The binder covered a mixed surface of helices and loops, where hydrophobic side chains lay among glutamines and charged residues. That surface belonged to the mitochondrial Cx9C motif-containing protein 4 from Pezizomycotina, and the binder was a 125-residue nanobody. All structures and changes in binding were computed, and none was measured.

Target sequence: MGTSVEETVKQDPPCHSKACAIQDCIQKNGYNEAKCQDQIDALYACCELFYKRQGRDARTVSCPKPNLLDLRIKQRKEEKEKGNNGPLYHEPKRR

Starting nanobody: QVQLVESGGGSVQAGGSLRLSCAASGNPYIIFAMGWFRQGPGKEREGVASIDLSDSKAYYTDSVKGRFTISQDNAKNTIYLQMNSLKPEDTAMYFCAGQLPGGEPGLRPENYLYWGRGTQVTVSS

Numbering runs sequentially along each chain and follows no antibody scheme. At the start, the binder's CDR1 lay against target residues including Ile40, Tyr44, Pro64 and Arg72. CDR2 met the target's Lys65, while CDR3 reached its Gln23, Ile26, Tyr31 and Leu43.

## Trial 1: Gly103Lys

Gly103 in the binder's CDR3 only grazed the target's Val61. With Gly103Lys included, the binder was predicted to outbind the starting design, and this variant became the running best. The lysine also made little contact. Elsewhere, binder Asp52 gained a salt bridge to target Lys65, and binder Gln1 lost a backbone hydrogen bond to target Glu33, so the benefit may have been indirect.

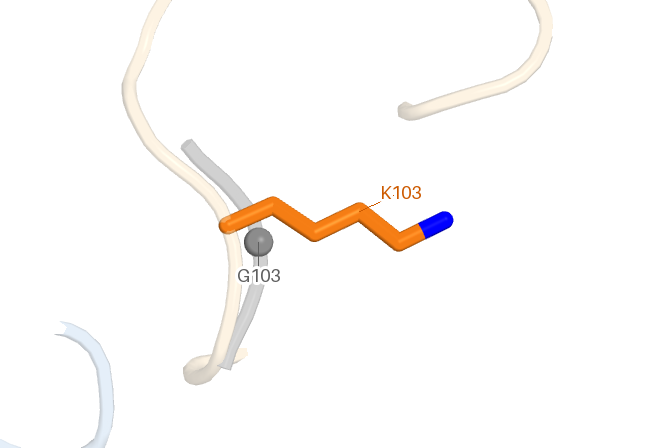
Gly103Lys is shown with the old residue gray and the new one orange, while target residues, blue in other close-ups, are too distant to be drawn. Only one of the repeated predictions is pictured each time, with dashes for its possible hydrogen bonds; the text counts only contacts that most of the models share.

## Trial 2: Ile30Leu

Ile30 in CDR1 rested against the target's Ile22, Ile26 and Ile40. In the Ile30Leu variant, the binder's predicted hold was about the same, and the edit was set aside. Leucine traded target Ile22 for Glu33 but kept the other isoleucines, suggesting that this hydrophobic patch accepted either branching pattern.

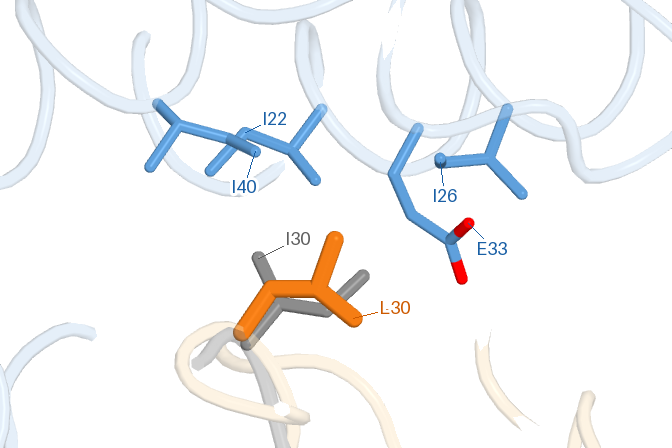
Ile30Leu is shown with target Ile22, Ile26, Glu33 and Ile40.

## Trial 3: Tyr29Phe/Ile30Leu

Beside Ile30 in CDR1, Tyr29 lay along the target's Gln75, Arg76 and Glu79 and hydrogen-bonded to that glutamate. For Tyr29Phe/Ile30Leu, computed affinity was similar to that of the running best, which stayed in place. Phenylalanine kept the backbone hydrogen bonds to target Tyr44 and Arg72, and leucine sat as in trial 2. The bond to Glu79 went with the hydroxyl, so it was probably either worth little or offset by contacts gained elsewhere.

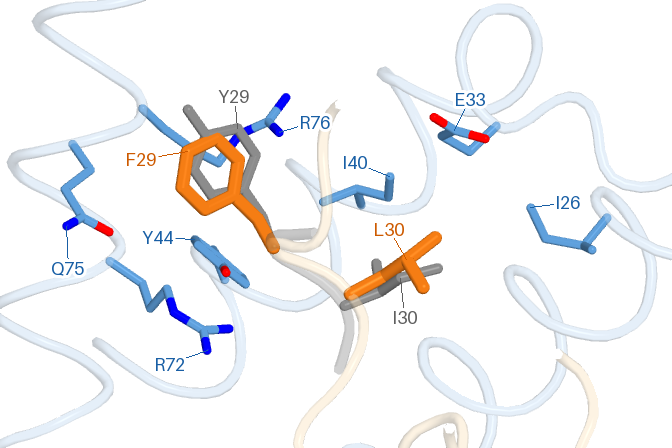
Tyr29Phe/Ile30Leu is shown with target residues including Ile40, Tyr44, Arg72 and Gln75.

## Trial 4: Phe32Leu

The ring of CDR1's Phe32 touched the target's Leu43, Tyr44 and Pro64. Compared with the running best, Phe32Leu was predicted to preserve affinity and was not adopted. The smaller leucine reached only Pro64, which suggested that the ring's wider contacts were dispensable.

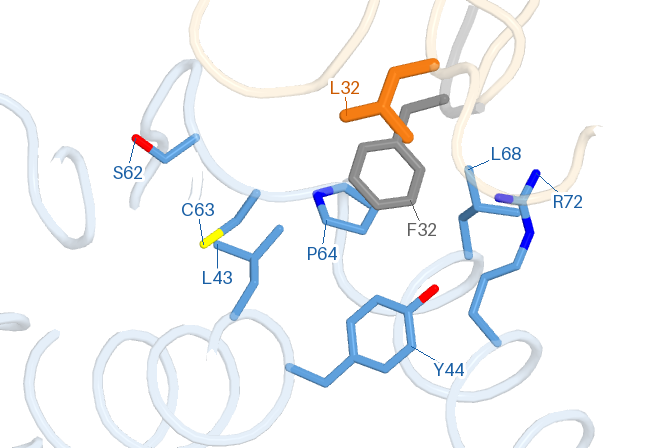
Phe32Leu is shown with target residues including Leu43, Tyr44 and Pro64.

## Trial 5: Ile30Leu/Phe32Leu

This pair replaced binder Ile30, on the target's isoleucine patch, and binder Phe32, against its Leu43, Tyr44 and Pro64. With both leucines, the binder was expected to track the running best closely, and the pair was set aside. Leu30 touched target Ile22 and Ile40, and Leu32 touched Pro64. Neighbouring binder residues lost backbone hydrogen bonds to target Arg72, so CDR1 apparently could resettle at little net cost.

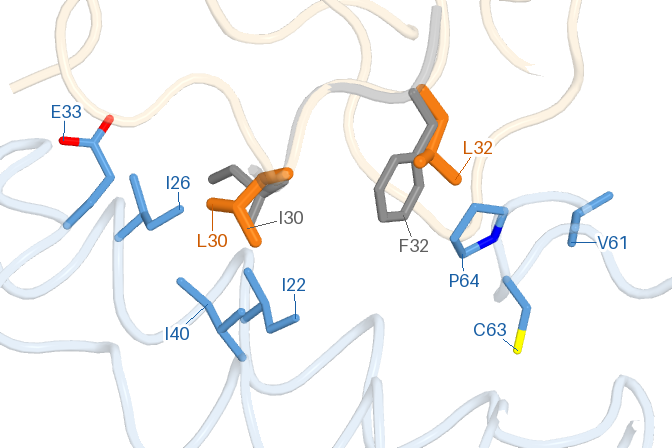
Ile30Leu/Phe32Leu is shown with target residues including Ile22, Ile40 and Pro64.

## Trial 6: Asp55Asn

Asp55 in CDR2 lay against the target's Lys65 and formed a salt bridge with it. In the Asp55Asn variant, the modelled hold was weaker, and aspartate was retained. Asparagine scarcely reached the lysine. Because it is similar in size but neutral, the missing negative charge was the likely cause.

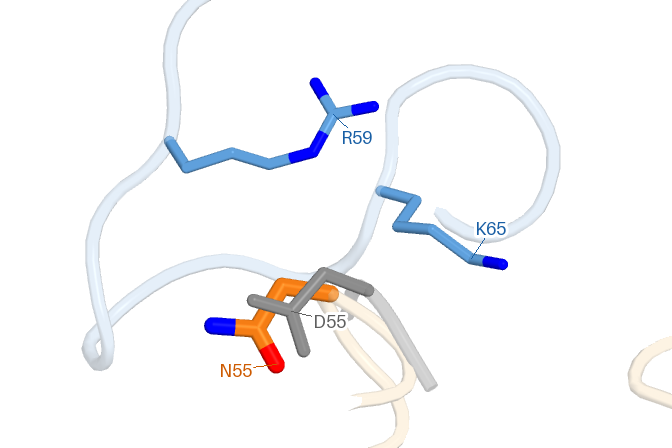
Asp55Asn is shown with target Arg59 and Lys65, with the old binder laid onto the new pose.

## Trial 7: Pro101Lys

Pro101 in CDR3 nestled among the target's Ala19, Leu43 and Ser62. Predicted affinity for Pro101Lys was lower than for the running best, and the edit was dropped. The variant could not be placed reliably, so its contacts offered no explanation. A long, charged chain may have suited this site less well than a compact, rigid ring.

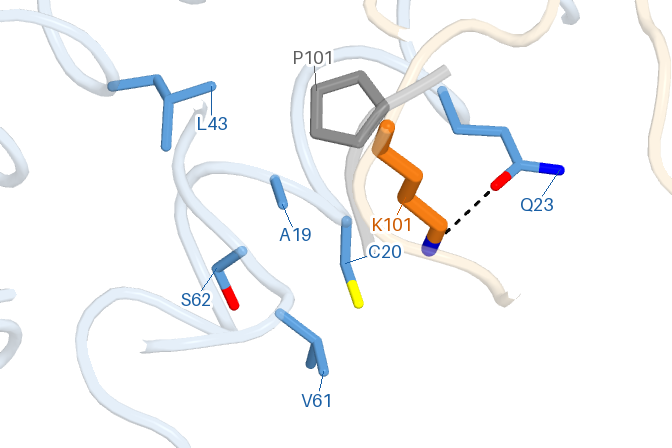
Pro101Lys is shown with target residues including Ala19, Leu43 and Ser62.

## Trial 8: Asp52Tyr

Asp52 in CDR2 also formed a salt bridge with the target's Lys65. Relative to the running best, Asp52Tyr was predicted to reduce affinity and was discarded. Tyrosine found no lasting contact, and binder Asp55 lost its own bridge to the lysine. The bulky, neutral ring probably unsettled the loop as well as removing a charge.

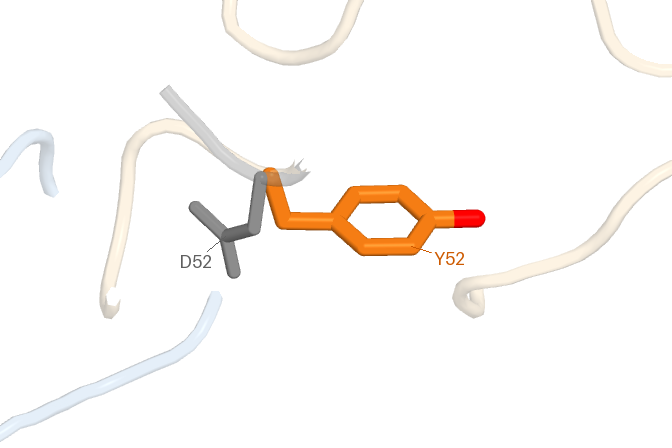
Asp52Tyr is shown with the old binder laid onto the new pose and no target residue near enough to draw.

## Trial 9: Ser54Phe

Ser54 in CDR2 touched the target's Lys65 and Leu68 and hydrogen-bonded to the lysine's backbone. With Ser54Phe, the binder was predicted to fall far short of the running best, so serine stayed. No dependable pose emerged. Phenylalanine cannot make a side-chain hydrogen bond like serine's, and its ring may have crowded the target's loop.

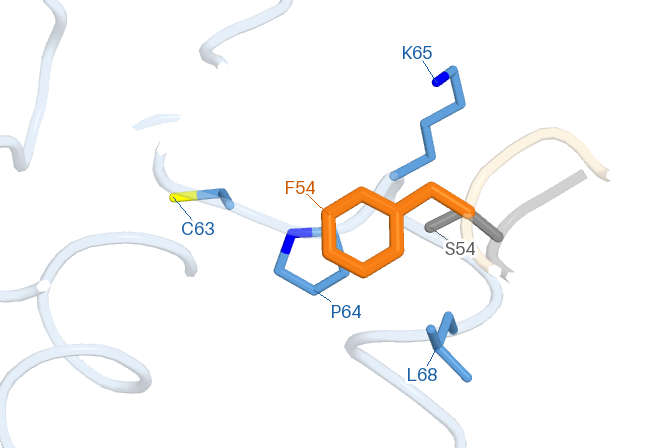
Ser54Phe is shown with target Cys63, Pro64, Lys65 and Leu68, with the variant laid onto the earlier design's pose.

## Trial 10: Tyr29Phe/Ser54Glu

Binder Tyr29 had backbone hydrogen bonds to the target's Tyr44 and Arg72, while binder Ser54 held the backbone of its Lys65. In the Tyr29Phe/Ser54Glu variant, the computed hold was weaker, and the pair was rejected. The pose shifted, leaving Phe29 just brushing Arg72 and Glu54 against Lys65 without a hydrogen bond or salt bridge. Binder Ile30 also left target Ile22 and Ile26. A loosened CDR1 may explain the loss, though neither edit was isolated.

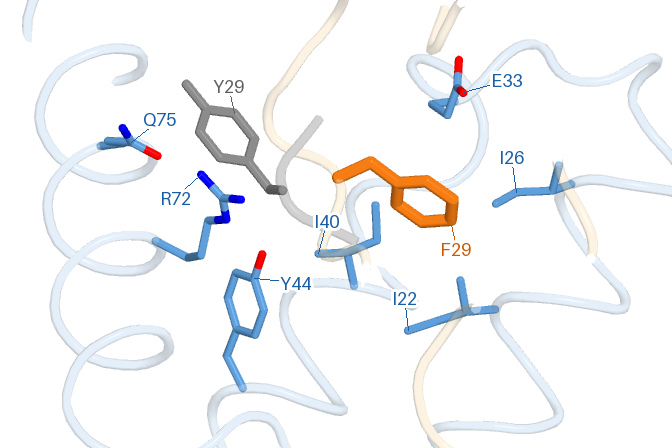
Tyr29Phe is shown with target residues including Ile40, Tyr44, Arg72 and Gln75.

## Trial 11: Pro101Tyr/Leu113Gln

In CDR3, Pro101 touched the target's Ala19, Leu43 and Ser62, and Leu113 leaned on its Tyr31. Predicted affinity for Pro101Tyr/Leu113Gln fell below that of the running best, and neither edit was kept. Tyr101 hydrogen-bonded to target Gln23 but left Leu43 and Ser62, while Gln113 stayed on Tyr31. Binder Asp52 also lost its salt bridge. The new bond apparently did not repay these losses, which could have come from either edit.

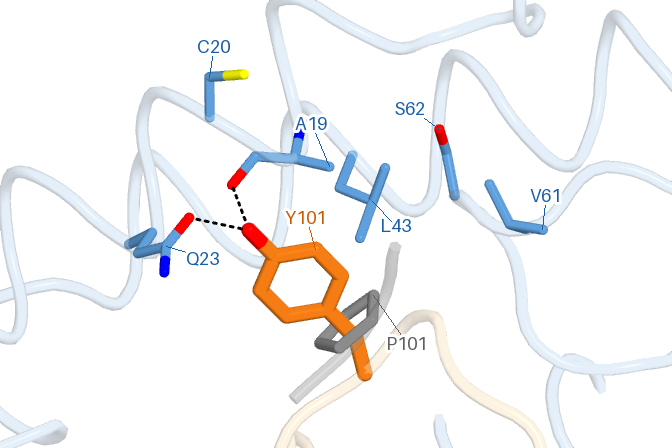
Pro101Tyr is shown with target residues including Ala19, Gln23 and Leu43.

## Trial 12: Phe32Val/Gly102Met

CDR1's Phe32 covered the target's Leu43, Tyr44 and Pro64, and CDR3's Gly102 shared a backbone-to-backbone hydrogen bond with its Val61. Against the running best, Phe32Val/Gly102Met was predicted to lower affinity and was dropped. Valine reached only Pro64, while methionine kept the backbone bond and added contacts with target Ala19, Cys20 and Gln23. Valine may have been too short, or replacing glycine may have strained CDR3, but the contacts did not settle which.

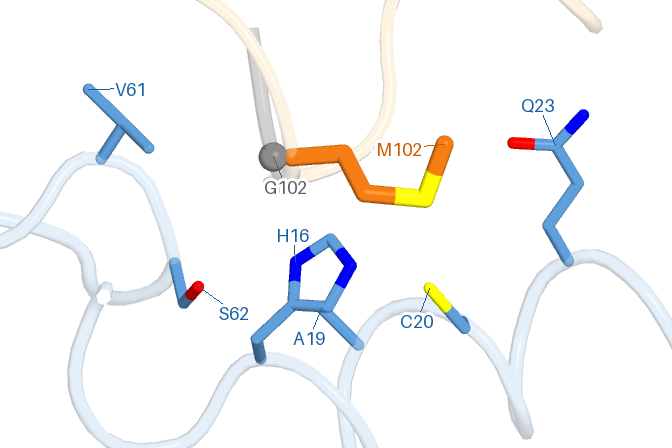
Gly102Met is shown with target residues including Ala19, Cys20, Gln23 and Val61.

## Trial 13: Phe32Leu/Ser54Glu

Binder Phe32 and Ser54 met the same target loop, at Pro64 and Lys65 respectively. With Phe32Leu/Ser54Glu included, the binder was predicted to outbind the running best by a wide margin, and both edits were carried forward.

The pose shifted, with Leu32 still on Pro64. Glu54 lay against target Pro64, Lys65 and Leu68, making both a hydrogen bond to the lysine's backbone and a salt bridge to its side chain. Binder Leu113 gained target Gln23, Ile26 and Gln27, although CDR1 gave up some contacts. Since Phe32Leu alone had changed little, glutamate appeared to supply the gain in this setting. Given trial 10, it probably needed a suitable partner, and the smaller leucine may have allowed the new pose.

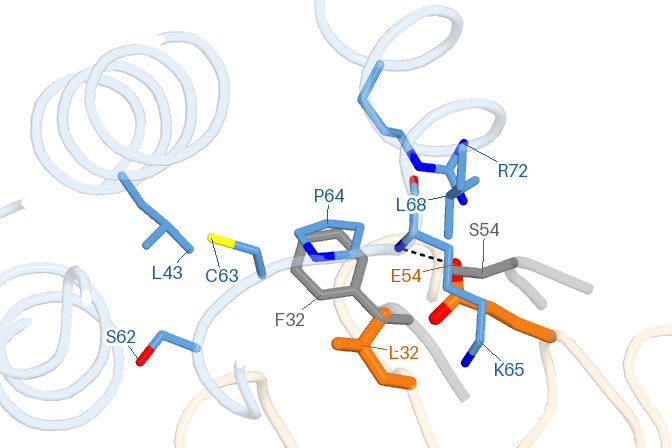
Phe32Leu/Ser54Glu is shown with target residues including Pro64, Lys65 and Leu68.

## Trial 14: Asp52Trp/Tyr114Met

CDR2's Asp52 paired with the target's Lys65, while CDR3's Tyr114 touched target Tyr31 and hydrogen-bonded to target Glu33. In the Asp52Trp/Tyr114Met variant, the predicted hold was far weaker, and both edits were discarded. Tryptophan made no stable contact, methionine only skimmed target Ile26, and binder Glu54 lost its salt bridge. Polar contacts vanished at both sites, so either edit could have driven the decline.

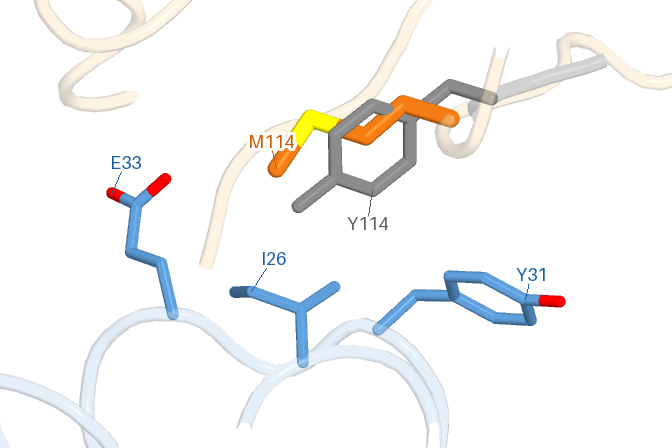
Tyr114Met is shown with target Ile26, Tyr31 and Glu33.

## Trial 15: Tyr29Asn/Ile30Leu

In the running best, CDR1's Tyr29 hydrogen-bonded to the target's Gln37 and, through its backbone, to target Arg72, while Ile30 touched target Ile40. Computed affinity for Tyr29Asn/Ile30Leu was higher, making this variant the running best. Asn29 lay against Arg72 and hydrogen-bonded to it, and Leu30 kept Ile40. The small amide may have suited the arginine better, but the edits were not separated in this background. The gain came despite binder Glu54 losing its salt bridge.

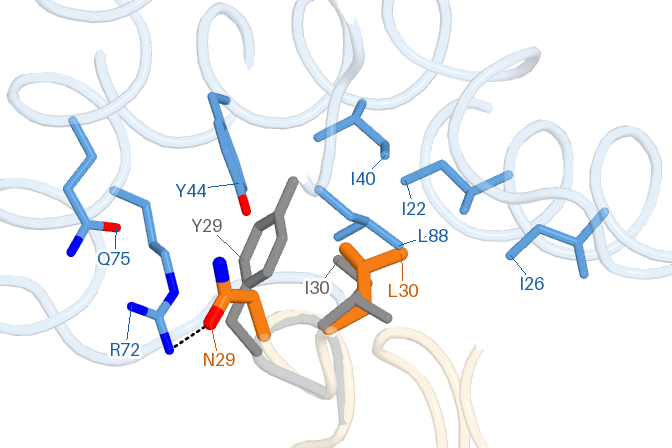
Tyr29Asn/Ile30Leu is shown with target residues including Ile40, Tyr44 and Arg72.

## Trial 16: Gly102Asn/Pro105Phe

In CDR3, Gly102 bonded to the backbone of the target's Val61, a residue that binder Pro105 only brushed. Compared with the running best, Gly102Asn/Pro105Phe was predicted to reduce affinity sharply and was rejected. Asn102 kept the backbone bond and added hydrogen bonds to target His16 and Ser62. Phe105 found no steady partner, and binder Asn29 lost its bond to target Arg72. These contacts hardly explained so large a drop, which may instead have reflected the roles of glycine and proline in shaping the loop.

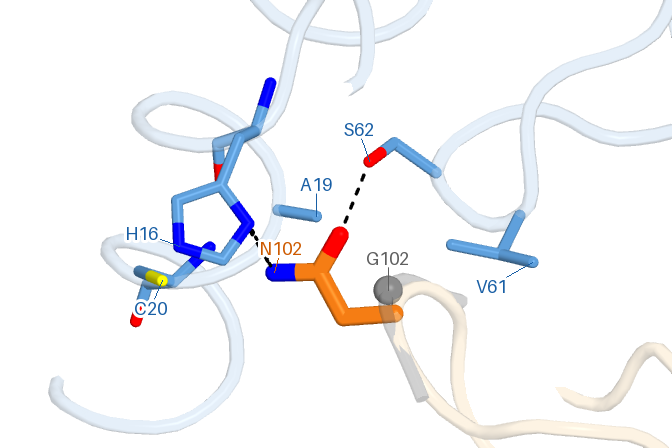
Gly102Asn is shown with target residues including His16, Ala19, Val61 and Ser62.

## Trial 17: Asp55Val/Leu100Met

CDR2's Asp55 formed a salt bridge with the target's Lys65, and CDR3's Leu100 rested on its Gln23. With Asp55Val/Leu100Met, the binder was expected to underperform the running best severely, and neither edit was kept. Valine still touched Lys65 but could not pair with its charge, while methionine reached target Ile22 as well as Gln23. Binder Glu54 regained its salt bridge without rescuing the design. Trial 6 pointed to the lost aspartate as a likely cause, though methionine's share was unknown.

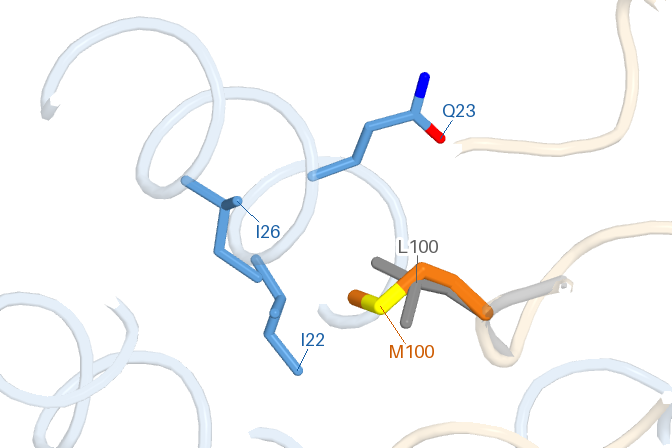
Leu100Met is shown with target Ile22, Gln23 and Ile26.

## The resulting design

The overall best was the trial 15 variant, carrying Tyr29Asn/Ile30Leu/Phe32Leu/Ser54Glu/Gly103Lys. It was predicted to bind far better than the start, and its interface was modelled with confidence.

Final sequence: QVQLVESGGGSVQAGGSLRLSCAASGNPNLILAMGWFRQGPGKEREGVASIDLEDSKAYYTDSVKGRFTISQDNAKNTIYLQMNSLKPEDTAMYFCAGQLPGKEPGLRPENYLYWGRGTQVTVSS

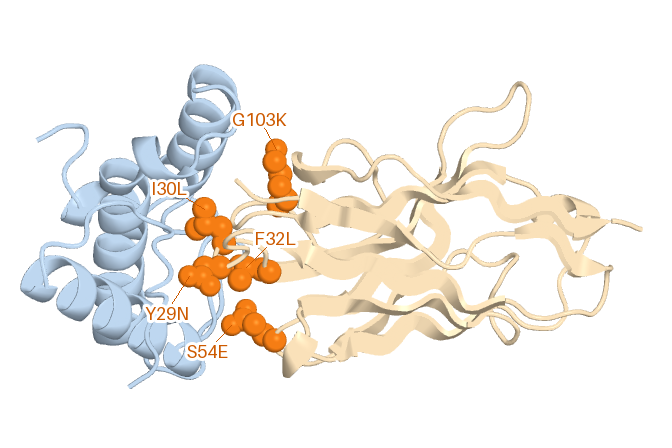
The final complex is shown with the target pale blue, the binder pale orange and the side chains that differ from the start as orange spheres.

The predictions most clearly favored an acidic CDR2 around the target's Lys65. Binder Asp52 and Asp55 supplied salt bridges, while Glu54, alongside Leu32, added packing and a hydrogen bond to the target backbone. In CDR1 they favored Asn29 against target Arg72, together with medium-sized aliphatic residues at 30 and 32 against target Ile40 and Pro64.

In CDR3 they favored Lys103, despite its scant contact, and keeping the compact Pro101 and Gly102 beside target Leu43, Val61 and Ser62. The binder's hydrophobic Leu113 covered target Gln23, Ile26, Gln27 and Tyr31, and its Tyr114 offered a ring to Tyr31 and a hydrogen bond to target Glu33.

The predictions disfavored removing the charge at binder position 55, placing aromatic rings at 52 or 54, and replacing Pro101. Variants replacing binder Leu100, Gly102, Pro105, Leu113 or Tyr114 also fared worse, though those edits were tried only in pairs. Extra contacts from larger CDR3 side chains were not enough to improve predicted binding.